# A helical minibinder against glycine cleavage system H protein

The target was the glycine cleavage system H protein of Porphyromonas gingivalis: MKTPAELKYSKDHEWARQEGDVVFIGITDYAQGELGEIVYVDVTTEGETLEADEVFGSIEAVKTVSDLMMPIAGEVLEVNPDLEEQPELVNSDPYGAGWIIKVKAANAADFDNLLSAAEYEKLIAQ

The starting binder had 93 residues: SPDEIGKAIAEELKGMSPEEIVEVIKQYPELIKEIVKHIFELFKSLRMLRRIMVAIMEQLEKSEAAKKIYRAFRQQQKKRGIDFRALMALPDQ

Co-folded model of the target and the binder:
Amino acid sequence: MKTPAELKYSKDHEWARQEGDVVFIGITDYAQGELGEIVYVDVTTEGETLEADEVFGSIEAVKTVSDLMMPIAGEVLEVNPDLEEQPELVNSDPYGAGWIIKVKAANAADFDNLLSAAEYEKLIAQ
Amino acid sequence: SPDEIGKAIAEELKGMSPEEIVEVIKQYPELIKEIVKHIFELFKSLRMLRRIMVAIMEQLEKSEAAKKIYRAFRQQQKKRGIDFRALMALPDQ
Repeated sequence: MKTPAELKYSKDHEWARQEGDVVFIGITDYAQGELGEIVYVDVTTEGETLEADEVFGSIEAVKTVSDLMMPIAGEVLEVNPDLEEQPELVNSDPYGAGWIIKVKAANAADFDNLLSAAEYEKLIAQ
Repeated sequence: SPDEIGKAIAEELKGMSPEEIVEVIKQYPELIKEIVKHIFELFKSLRMLRRIMVAIMEQLEKSEAAKKIYRAFRQQQKKRGIDFRALMALPDQ
């Protein structure tokens, strides 16, 4: 189970990577393992501005459906177009090709308040 | 053409049970998107579409074809503005 040290994390198992003016968001390796095989990713919020903890979409696995939560407030700039035909990228490459949305953060300081990798690992260890 | 064949297959599905429909679609893996598109064009009952979706979901663990059918169905629902939660809440009547 991988928790890259350079990323930030939420209590809802989203990861965040800041790249210049944008933040990439996906679900953690832990979360994809708990959900199992992903069959559909449903995001209808492209172009919308959402608050932290607001639902931005859903992730549909063979056995369950889970909400996707904004780790920070911001505008949803883009949904990963590859997930329409290849939702399994969320399973195979959760921190890379399996990214879900790009966000323009409403407040750049919000990124710094997210969990570190060490804090997140502590959370999922219970 | 694949679209014309998909339409012809979807026409043959009228009158079949949801379970039979899924089994027929599984036999045409290269035409899944075309068949599903025409199911949404030809089948007028949202209740029947719900029942087909339930039948697909019952096979997701066991069938790679069912996973592809599920994606095609969800893509058509989204494209047509059909609310997934509302669809799944419909009674079976």

The site was largely acidic. It took in the target's strand residues V39, Y40, D42 and E60, loop residues including E37, V43 and V62, and E84, E85 and P87 in a helix. The binder met it mainly with helix 5, through K67, Y70, R71, R74, Q75 and K78. Binder L60 and E61 rested on target V62, and binder K33 formed a salt bridge with target E85.

All structures and changes in binding described here were computed from predicted interfaces, and none was measured. Each mutant carried substitutions in the binder and was compared with its parent, the best design up to that point.

## The V62 loop and the target's strands

L60Y was a far poorer predicted binder than the starting design. L60, in helix 4, had packed against target V62, a match between two aliphatic side chains. The mutant could not be placed reliably on the target, which suggested that a large ring with a polar tip fitted this spot badly.

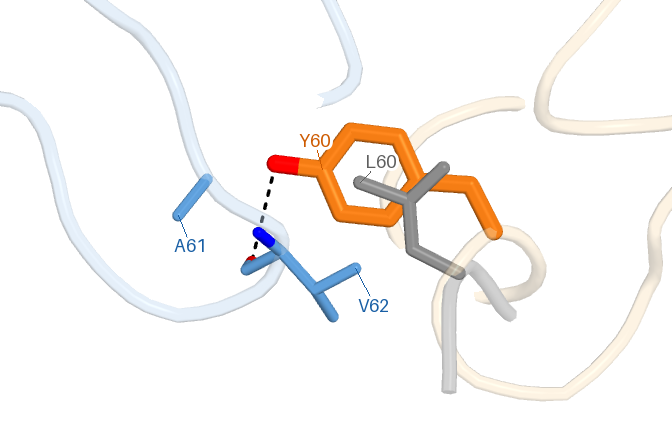
L60Y near target A61 and V62, with the old side chain in gray, the new one in orange and target residues in blue. The close-ups each come from a single predicted structure, whose polar contacts are dashed; some don't hold up in repeat predictions, and the text doesn't count them.

Y70V/R74F underperformed badly in silico. In helix 5, Y70 had lain against target V39 and Y40 and hydrogen-bonded to E60, while R74 had packed on target Y40 and formed salt bridges with D42 and E60. Neither valine nor phenylalanine can supply those polar bonds. No dependable complex emerged, and the loss could not be divided between the substitutions.

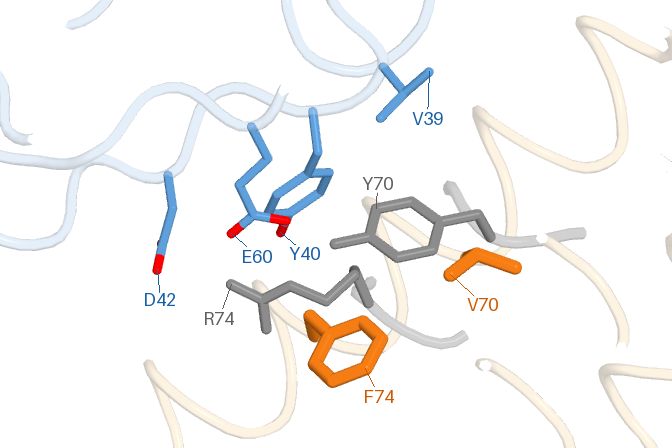
Y70V/R74F laid onto the parent's pose, with target V39, Y40, D42 and E60.

With E61D/K78Q, predicted affinity was about unchanged. The shorter aspartate at loop position 61 only grazed target V62. In helix 5, K78 had formed a salt bridge with target D42 and a hydrogen bond to the V43 backbone; glutamine instead hydrogen-bonded to target Y40 and leaned on T44. Binder R74 also gained packing against target E60. These gains may have offset the losses, and the parent stayed.

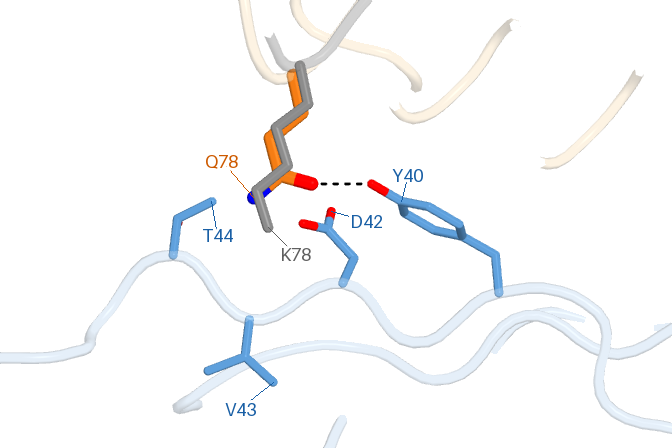
K78Q beside target Y40, D42, V43 and T44.

## In and around helix 5

M57Q/K68E was a better predicted binder and became the parent. Neither position 57 in helix 4 nor position 68 in helix 5 touched the target consistently, before or after, although binder R71 gained packing against target E85. An indirect effect on the helices was possible, but neither substitution could be credited alone.

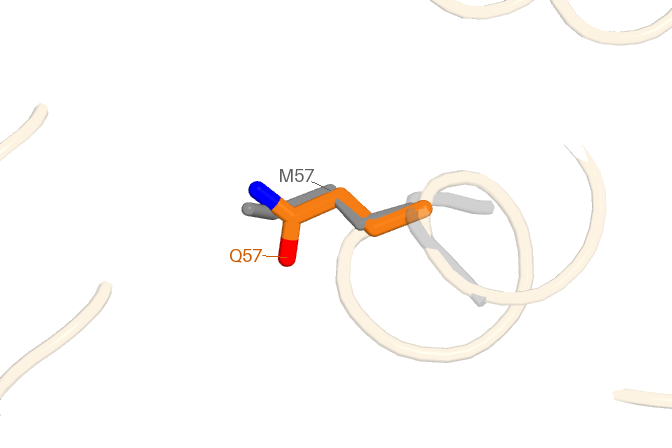
M57Q, with no target residue close enough to be drawn.

K78N performed about as well as this new parent in silico and was not retained. Asparagine gave up the salt bridge to target D42 and the bond to the V43 backbone, but hydrogen-bonded to target Y40 and D42. Position 78 apparently did not need a charge if a polar group could take over.

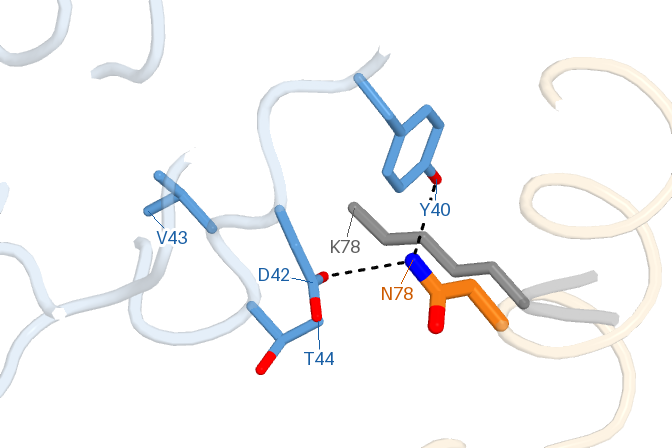
K78N with target Y40, D42, V43 and T44.

Predicted affinity was higher with Q77M, which was carried forward. This helix 5 position made no lasting target contact as glutamine or methionine, and neighboring K78 even lost its salt bridge with target D42. Methionine might have improved packing within the binder, but the contacts did not explain the gain.

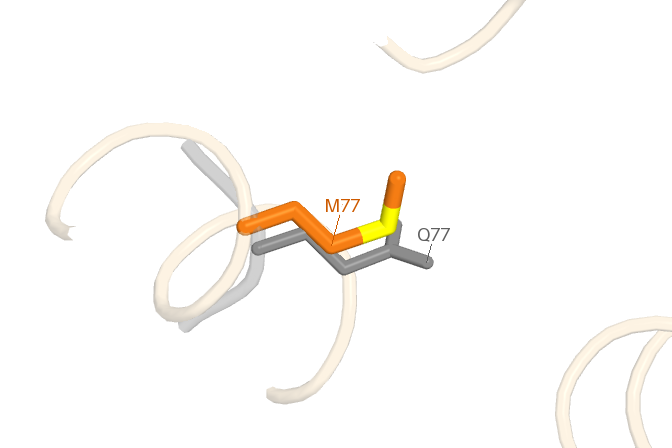
Q77M, with no target residue near enough to appear.

## The contact face of helices 4 and 5

L60Y/R71Y had much lower predicted affinity than the parent. L60 had rested on target V62, and R71 in helix 5 had packed against target E85 and P87, by now forming a salt bridge with E85 as well. The mutant had no trustworthy binding geometry. Since L60Y alone had been so damaging earlier, this said little about tyrosine at 71.

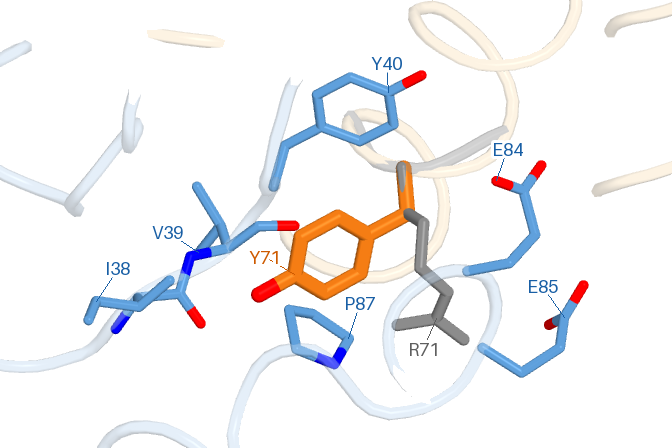
R71Y laid onto the parent's pose, among target I38, V39, Y40, E84, E85 and P87.

R74M/Q75K was a much poorer predicted binder. Methionine removed the charge that R74 had offered to target D42 and E60. Q75 had packed on target E84 and hydrogen-bonded to its backbone and to E85. Lysine might seem suited to those glutamates, but the pair yielded no reliable complex in which to judge it.

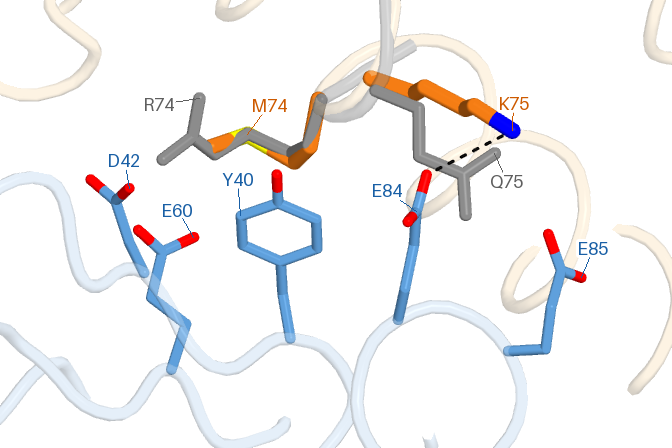
R74M/Q75K with target Y40, D42, E60, E84 and E85.

In silico, L60R/K67Y underperformed by a wide margin, and its placement on the target was uncertain. Arginine put a charge at the position that had met nonpolar target V62. K67 had laid its chain along target E37 and V39 and ended in a salt bridge with E37, which tyrosine cannot form. Either change could have been responsible.

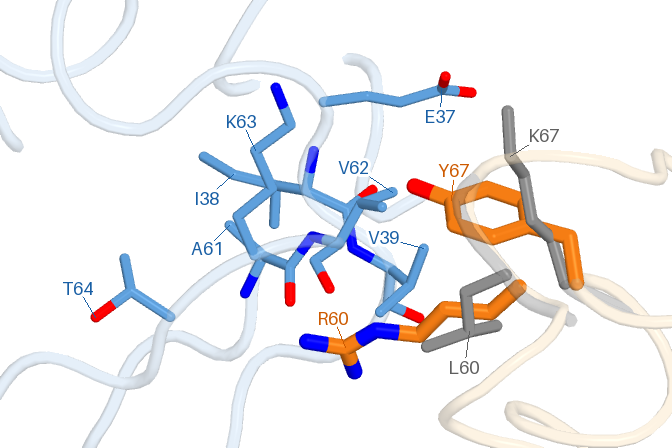
L60R/K67Y laid onto the parent's pose, near target E37, V39, V62 and their neighbors.

Predicted affinity was also far lower for K67R/R74Y, with no credible docked arrangement. Arginine at 67 kept the charge that had paired with target E37, whereas tyrosine at 74 lost the charge that had paired with target D42 and E60. Chemistry made R74Y the likelier cause, though K67R was never tested alone.

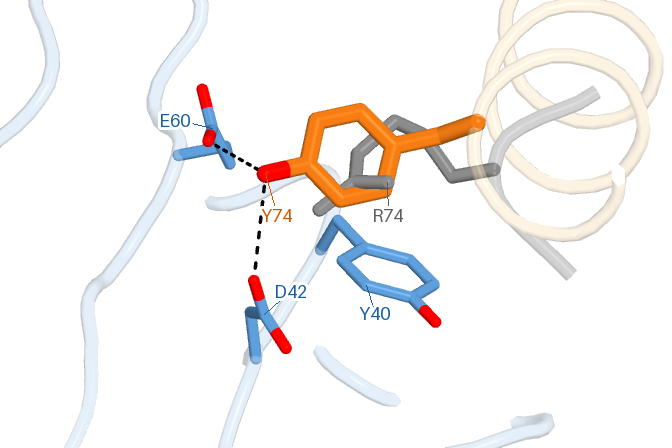
R74Y beside target Y40, D42 and E60.

L60R/Q75N proved a far poorer predicted binder and did not settle convincingly on the site. It again replaced the leucine against target V62 with a charged residue. It also shortened the amide side chain at 75, which may then have fallen short of target E84 and E85. The two effects could not be separated.

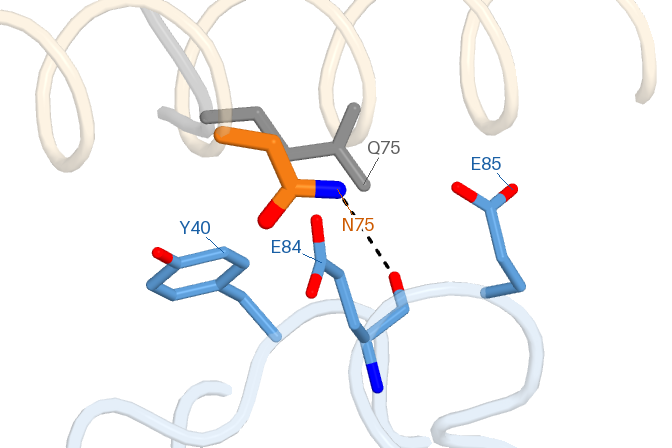
Q75N with target Y40, E84 and E85.

L60F/R74V underperformed heavily in silico. Phenylalanine kept position 60 nonpolar but offered target V62 a bulkier partner. Valine lacked both the reach and the charge that R74 had brought to target Y40, D42 and E60. With no reliable complex and both positions changed, the effect of phenylalanine itself remained open.

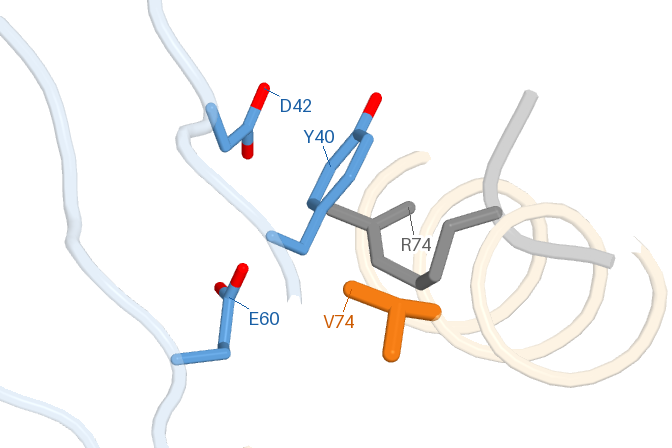
R74V with target Y40, D42 and E60.

R74K on its own had much lower predicted affinity. Lysine preserved the positive charge, yet the binder could no longer be positioned with confidence. Arginine's longer side chain ends in a flat guanidinium group, able to lie against target Y40 while bonding to both D42 and E60. That geometry probably mattered beyond charge, a reading consistent with every other replacement at 74.

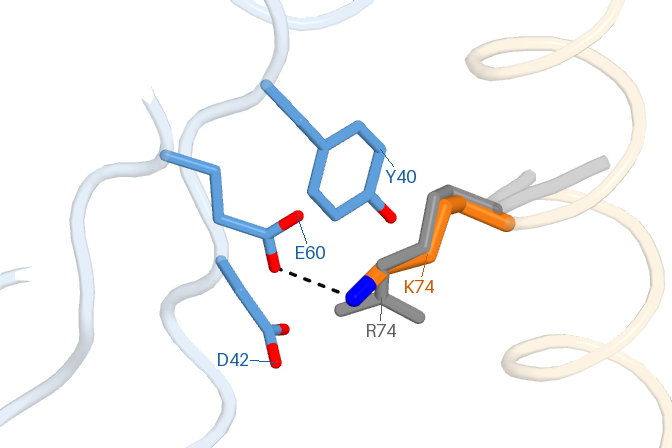
R74K next to target Y40, D42 and E60.

## The binder's periphery

I5E/R47Q outperformed the parent in silico and replaced it. Position 5 in helix 1 and position 47 in helix 4 had no persistent target contacts in either design, so the contacts offered no explanation. Simple charge attraction did not account for it either, since the binder had become less positive against an acidic target.

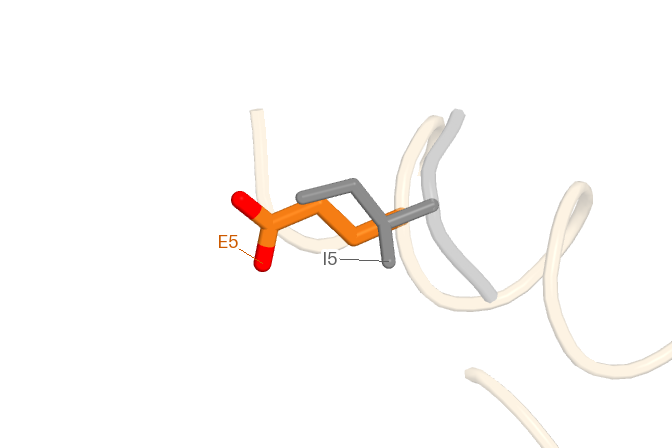
I5E, with no target residue close enough to be shown.

G15D/L46R left predicted affinity essentially level, and the parent was kept. Loop position 15 and helix 4 position 46 made no regular contact with the target before or after. The pair of new charges was apparently tolerated there, without benefit.

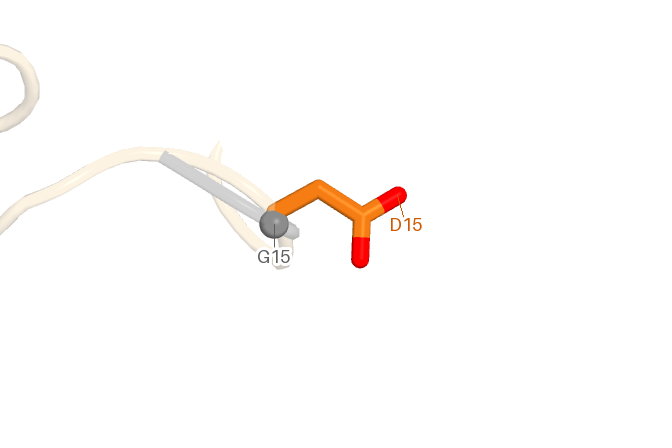
G15D, with no target residue within drawing range.

## Around the target's Y40

R71F was a much poorer predicted binder. R71 had packed against target E85 and P87, and phenylalanine kept those contacts while adding target Y40 and E84. However, binder Q75 lost its packing on target E84, and K78 lost its hydrogen bond to the V43 backbone. The ring may have shifted helix 5, and it put a nonpolar group beside acidic residues. Touching more of the target did not help.

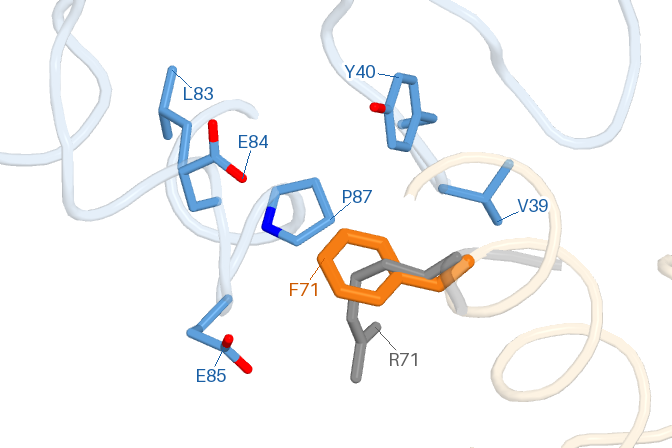
R71F among target V39, Y40, L83, E84, E85 and P87.

With K78I, predicted affinity was sharply lower. Isoleucine packed on target Y40 but could not replace lysine's hydrogen bond to the V43 backbone. Binder R71 also gained contact with target Y40 and lost its packing on E85. Because glutamine and asparagine had been tolerated at 78, the likely problem was the loss of hydrogen bonding, perhaps compounded by a branched side chain in the helix.

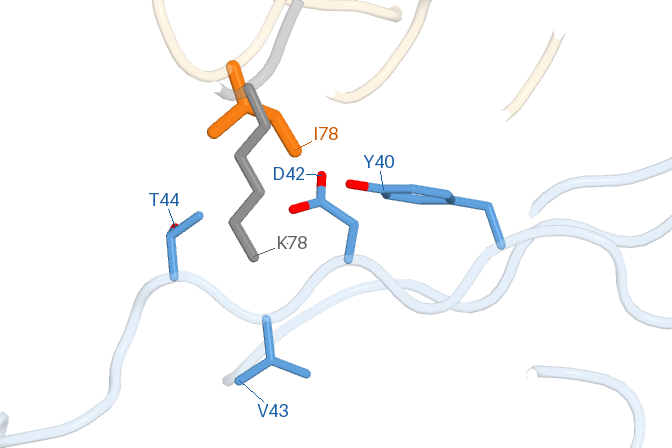
K78I beside target Y40, D42, V43 and T44.

R74A/K78R strongly underperformed in silico and gave no dependable complex. Alanine removed R74's packing on target Y40 and E60 and its salt bridges with D42 and E60. Arginine at 78, where lysine had bonded to the target's V43 backbone, evidently could not compensate from a helical turn away, though its own effect was not isolated.

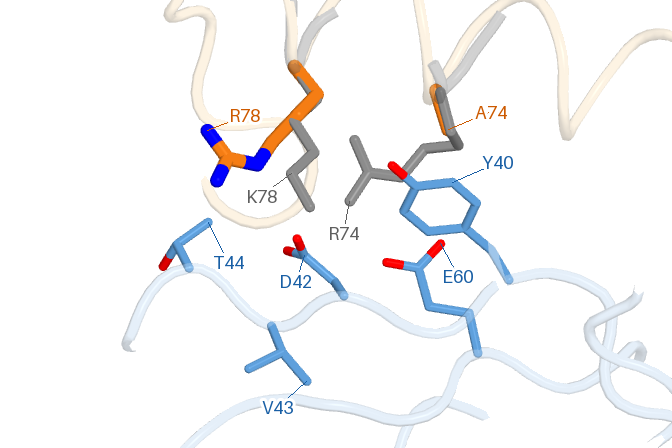
R74A/K78R laid onto the parent's pose, with target Y40, D42, V43, T44 and E60.

## What the target wants from a binder

The best design overall carried I5E/R47Q/M57Q/K68E/Q77M: SPDEEGKAIAEELKGMSPEEIVEVIKQYPELIKEIVKHIFELFKSLQMLRRIMVAIQEQLEKSEAAKEIYRAFRQQMKKRGIDFRALMALPDQ

It was a far better predicted binder than the starting design, with a confidently modelled interface. None of its substituted residues contacted the target consistently, so the gains were presumably indirect.

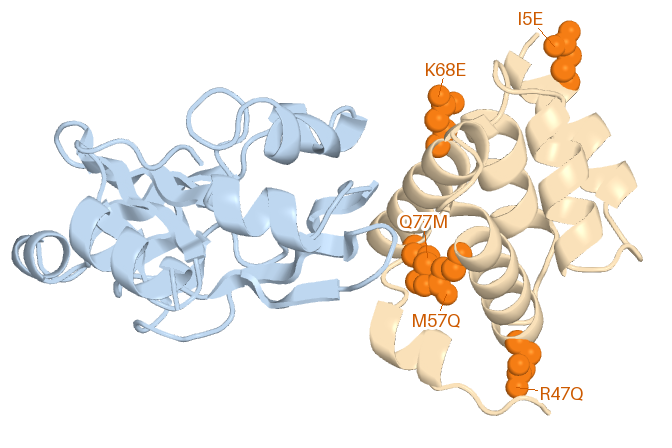
The final complex, with the target in pale blue, the binder in pale orange and side chains that differ from the start as orange spheres.

The predictions favored keeping the original contact face. The clearest preferences were for arginine at binder position 74, against target Y40, D42 and E60, and for leucine over tyrosine at 60, against target V62. Arginine was preferred to phenylalanine at 71, beside target E85 and P87. Position 78 favored a hydrogen-bonding side chain, with lysine, asparagine and glutamine all tolerated.

The final interface also used binder K67 against target E37 and V39, Y70 against V39, Y40 and E60, and Q75 against E84. These binder positions were changed only in pairs, so their individual importance was less certain. Binder K33, paired with target E85, was never varied.

The predictions argued against extra bulk at 60, lysine as a stand-in for arginine at 74, and nonpolar replacements at 71 or 78, even where they brought new packing. They favored leaving these contacts intact and seeking improvement elsewhere in the binder's helices.